A glutamate on one helix of the target, an anti-sigma factor antagonist from Nocardiaceae, plays two roles in this site: its charge pairs with a lysine of the starting nanobody, while a leucine and a valine lie against its side chain. The structures here are computed, and every change in binding is a prediction rather than a measurement.

Target sequence: MSDSDAVSGGATPFGSQGFEIAVAWNGRIVVLSVFGSLDMVSAPQLSESILNALANKPAAIIVDLTGVEFLASAGMTVLVAANEQAKESVPFGVVADGPAIGRPMKMVGLDKELTMYSTVDAALAAMSAA

Starting nanobody: EVQLVESGGGVVQPGGSLRLSCAASGFTLSDYFVYWYRQAAGIERELIASIGLGMYTAYVKSVKGRFTISRDNSENTMYLQMNSLRAEDTGLYYCATLRVIFGGVKVEKHWGQGTLVTVSS

Numbering runs sequentially along each chain, not by an antibody scheme, and all mutations are in the binder. The glutamate is target E84, met by L98, V107 and K109 of the binder's CDR3 loop. That loop also covers a hydrophobic patch including target M76, V80, V108 and L110, while CDR2 and the nearby framework face the helix carrying target P44, E48 and L51.

Y59K+F102I gives a predicted gain and becomes the parent sequence. In CDR3, isoleucine keeps the phenylalanine's contacts with target M76 and V108 but gives up S73 and L110, and binder V100 now reaches target A81. In CDR2, position 59 loses its backbone hydrogen bonds to target E48 and N52. A smaller residue at 102 may let CDR3 settle better, though neither mutation is tested alone.

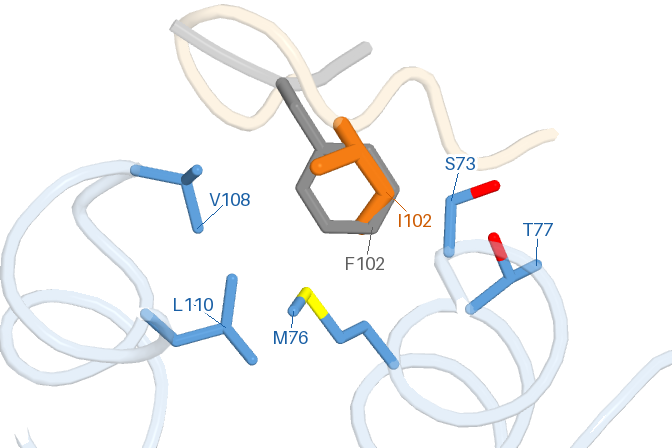
F102I near target M76 and V108, with the old side chain gray, the new one orange and target residues blue. Only one of the repeated predictions is pictured each time, with dashes for its possible hydrogen bonds; the description keeps to bonds found in a majority of the models.

Y35M+L98Y brings a large predicted loss, with no reliable placement on the target. In the parent sequence, Y35 of CDR1 hydrogen-bonds to target Q85, and L98 rests against target A81 and E84. Methionine lacks the hydroxyl, and tyrosine may be too bulky for the leucine's place.

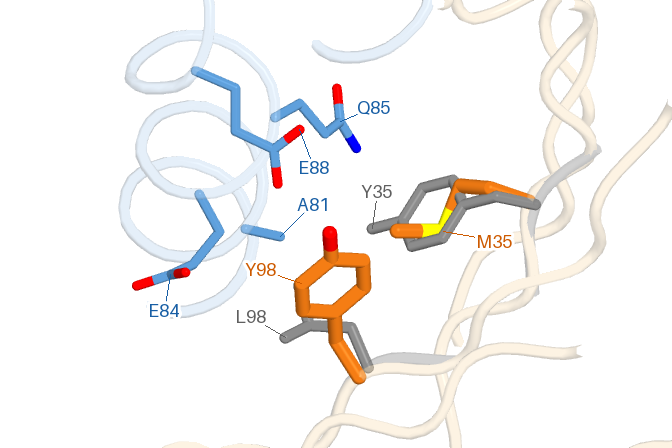
Y35M+L98Y, overlaid on the parent's pose, near target A81, E84 and Q85.

With F33D+V105I, predicted binding is greatly reduced and the bound arrangement is uncertain. F33 in CDR1 normally covers target T77 and A81, where aspartate would probably bury a charge without a partner. Isoleucine could also crowd the space that binder V105 fills among target V80, G109, L110 and E113.

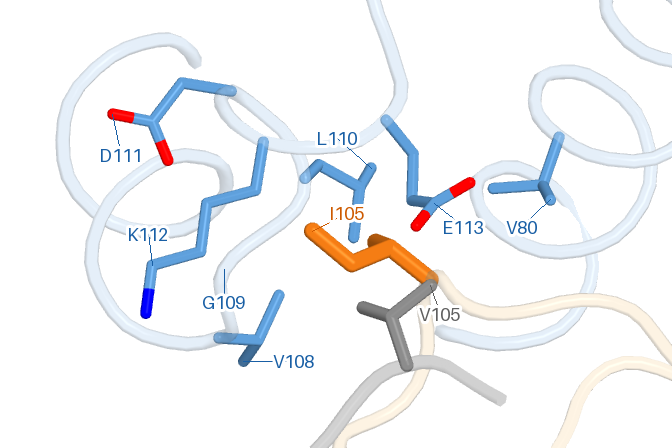
V105I, overlaid on the parent's pose, near target V80, G109, L110 and E113.

F33V+S50T is a predicted loss. Valine only grazes target T77 and misses A81, which binder V100 also stops touching. Threonine at 50 in CDR2 stays marginal, like the serine, brushing target S47 as well as L51. The loss of the ring's reach at 33 seems the likelier cause.

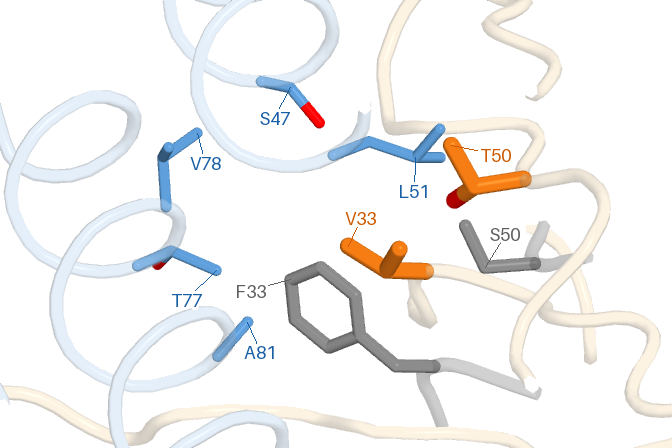
F33V+S50T with target S47, L51, T77 and A81.

Predicted binding is sharply reduced by F33G+V100L, which yields no dependable complex. Glycine removes the side chain at 33 altogether, while leucine enlarges a CDR3 residue already seated against target T77, V80 and A81. Both positions face the same helix, yet extra bulk at one apparently cannot replace the ring at the other.

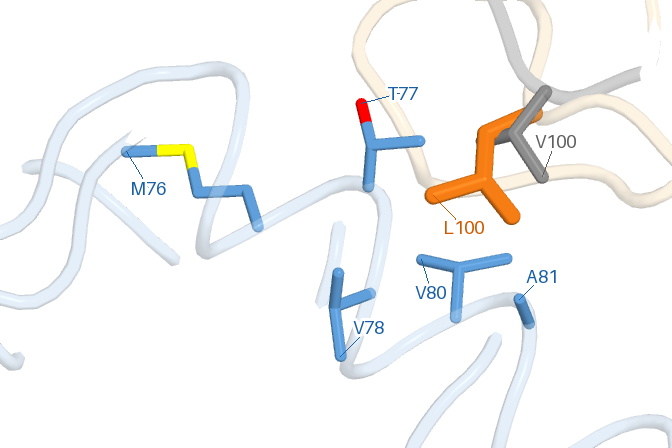
V100L, overlaid on the parent's pose, near target T77, V80 and A81.

L53I+G54D produces a large predicted loss and an uncertain placement. Although L53 touches target M40 and A74 in the starting design, neither CDR2 residue has a consistent contact in the parent sequence, so contacts do not explain the result. Branching near the backbone, or losing a flexible glycine, may reshape the loop.

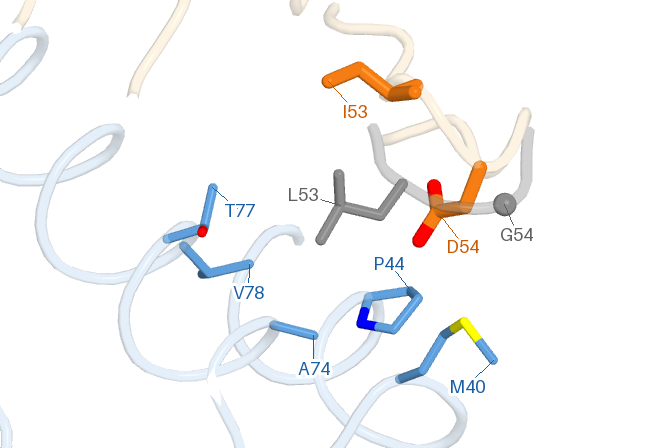
L53I+G54D with target M40, P44 and A74.

For L53M+I102V, the predicted loss is also large, and no trustworthy pose emerges. Valine shortens the side chain that meets target M76 and V108, and may fall short of them. Methionine replaces a leucine with no regular partner, but an indirect effect on CDR2 remains possible.

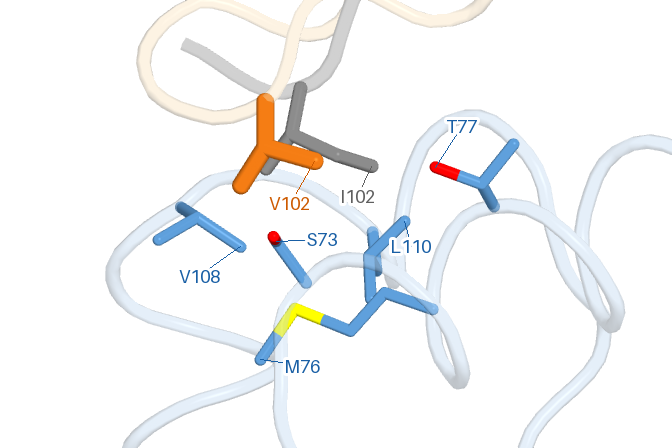
I102V with target S73, M76 and V108.

G54R+Y56N reduces predicted binding. Unlike glycine, arginine lies against target M40 and hydrogen-bonds to its backbone, while asparagine keeps the tyrosine's contact with target P44. The contacts alone therefore do not account for the loss. Perhaps a small amide covers proline less well than an aromatic ring does, or CDR2 needs its glycine.

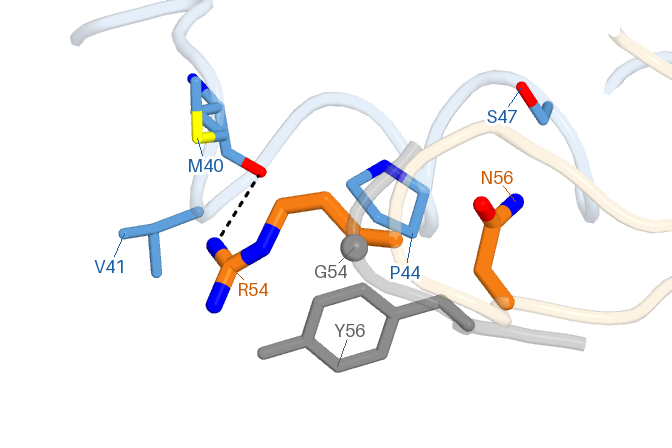
G54R+Y56N with target M40, V41 and P44.

Y35N+Y56R+G104T+V107T leads to a large predicted loss, without a credible bound structure. It replaces the tyrosines facing target Q85 and P44, adds a side chain where glycine skims target V108, and puts a hydroxyl into the nonpolar side chain resting on target E84. Any of these could contribute.

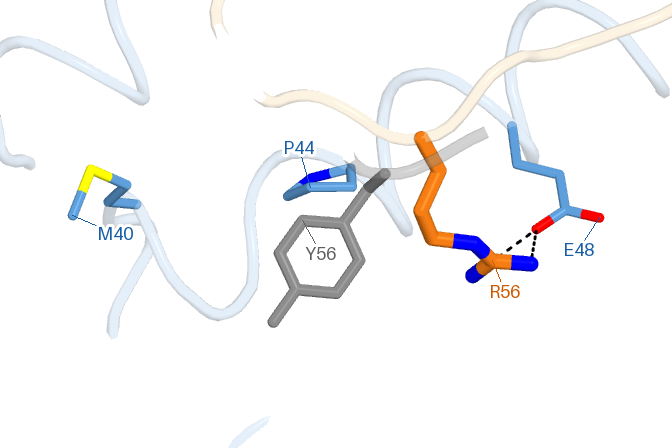
Y56R with target M40, P44 and E48.

With Y56F+L98S, predicted binding is much reduced and the binder's position is unresolved. Phenylalanine retains a ring for target P44, whereas serine removes most of the side chain that covers target A81 and E84. Chemically, L98S is the stronger suspect.

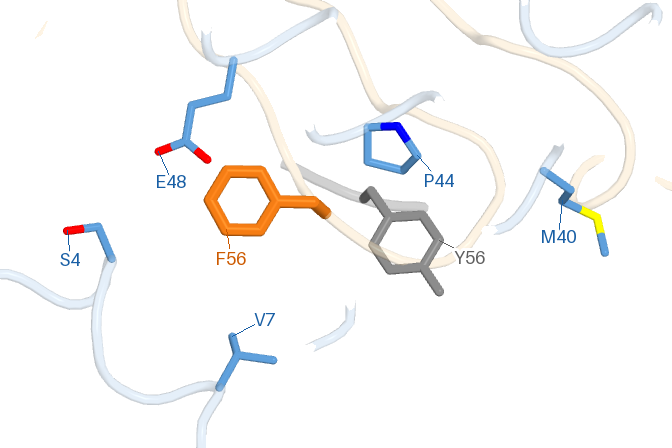
Y56F with target M40, P44 and E48.

L53I+I102Y is another large predicted loss with no reliable pose. Tyrosine brings a big ring with a polar tip to the spot where isoleucine meets target M76 and V108, which may be a poor fit. However, L53I also appears in an earlier loss and could matter even though L53 lacks a stable contact.

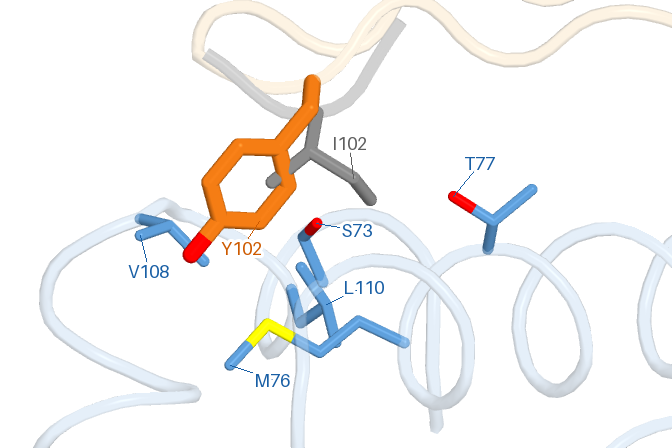
I102Y, overlaid on the parent's pose, near target M76 and V108.

I102L+G103P improves predicted binding, and both mutations join the parent sequence. Leucine keeps target V108 but leaves M76, and proline adds a contact with V108 that glycine did not hold. The hydrogen bond to target Q85 passes from binder Y35 to Y37. Proline may stiffen the CDR3 tip while supplying nonpolar surface, though its share cannot be separated from leucine's.

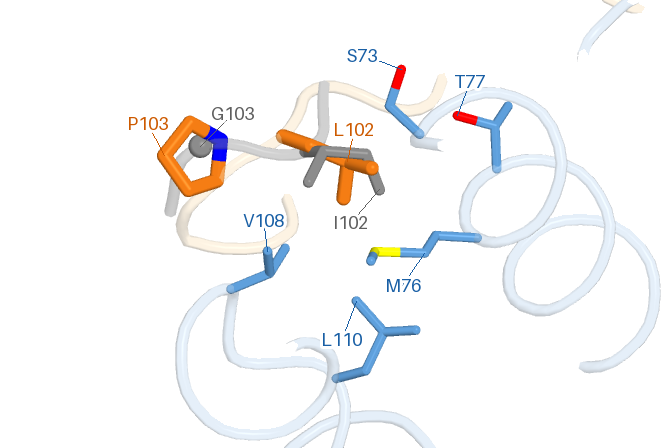
I102L+G103P with target S73, M76 and V108.

F33P+Y35F causes a large predicted loss. The ring at 33, which now spans target T77, V78 and A81, gives way to a proline with no lasting contact. Phenylalanine at 35 still lies against target Q85, as the tyrosine does, so position 33 is the more plausible source.

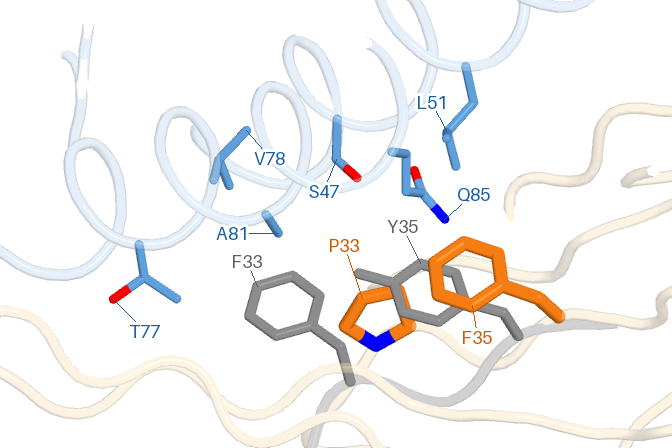
F33P+Y35F with target T77, V78, A81 and Q85.

Y56F+A58L+K59Y+I101R yields a predicted gain and is carried forward whole. Where alanine at 58 meets only target E48, leucine reaches S47, E48 and L51. Binder F56 stays on target P44, the restored Y59 merely brushes target L51, and position 101 in CDR3 has no consistent partner before or after. The hydrogen bond to target Q85 returns from binder Y37 to Y35. Fuller packing at 58 is an attractive explanation, but no variant isolates it.

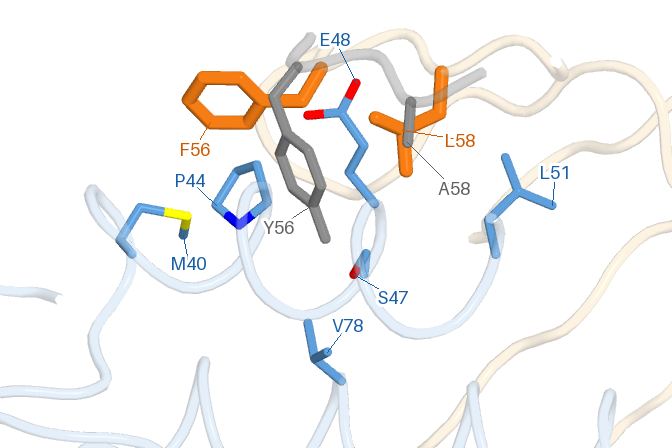
Y56F+A58L with target P44, S47, E48 and L51.

Predicted binding is greatly reduced with G104L+V107H, and the modelled complex is unreliable. In the parent sequence, G104 forms a backbone-to-backbone hydrogen bond with target V108, and leucine may not adopt the shape this requires. Histidine may also fit poorly where the compact V107 meets target E84.

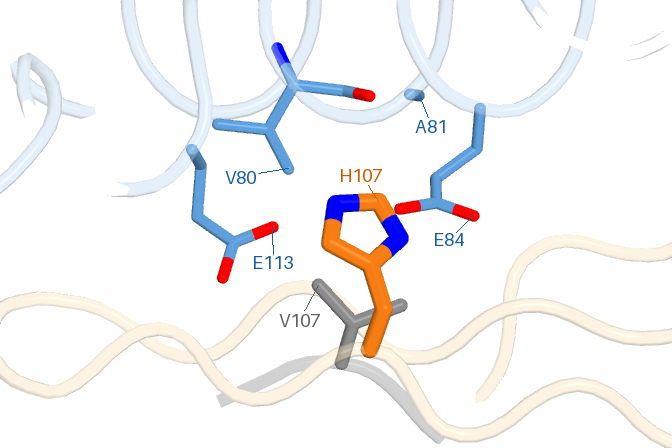
V107H, overlaid on the parent's pose, near target V80, E84 and E113.

F33V+L102Y results in a large predicted loss. Tyrosine keeps target V108, trades S73 for M76 and hydrogen-bonds to T77, but valine loses the hold that F33 has on target T77 and A81. Elsewhere, binder Y35 loses its hydrogen bond to target Q85, V105 its contact with target V80, and K109 its salt bridge to target E88. New hydrogen bonds at one spot apparently cannot offset disruption across the interface.

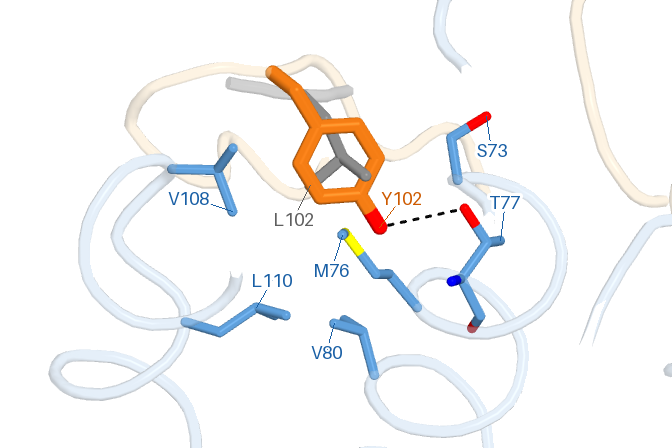
L102Y with target S73, M76, T77 and V108.

The best design overall is the Y56F+A58L+K59Y+I101R variant, which differs from the start by Y56F+A58L+I101R+F102L+G103P. Its predicted binding is greatly improved over the start, although the modelled interface carries only moderate confidence.

Final sequence: EVQLVESGGGVVQPGGSLRLSCAASGFTLSDYFVYWYRQAAGIERELIASIGLGMFTLYVKSVKGRFTISRDNSENTMYLQMNSLRAEDTGLYYCATLRVRLPGVKVEKHWGQGTLVTVSS

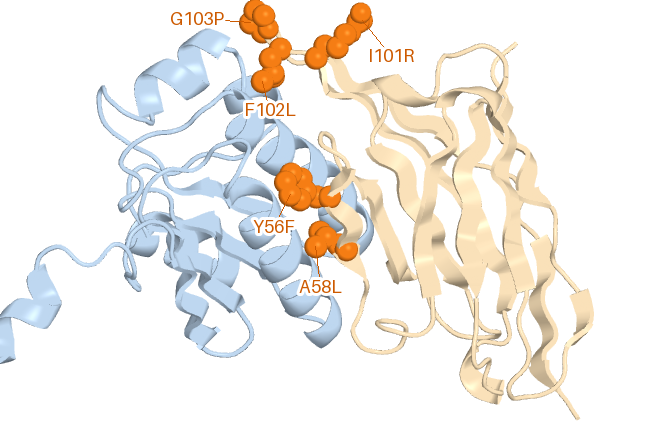
The final complex, with the target pale blue, the binder pale orange and side chains that differ from the start as orange spheres.

Against this target, the predictions favor a mostly hydrophobic binding surface with a few polar anchors. On the helix running through target T77, V80, A81 and E84, they favor an aromatic F33 and aliphatic L98, V100 and V107, with binder Y35 hydrogen-bonding to target Q85 and K109 pairing with target E84 and E88. Around target V108 and L110, they favor a CDR3 tip of L102, P103, G104 and V105. For the helix from target P44 to L51, they favor a ring at binder position 56 and leucine at 58, supported by framework L47 and V60.

The predictions disfavor replacing F33 with a smaller or charged residue, putting serine or tyrosine at 98, placing tyrosine at 102, altering L53, or adding side chains at G54 and G104. Because every mutation comes with others, these preferences are inferences, and the most consistently supported is to keep the ring at 33.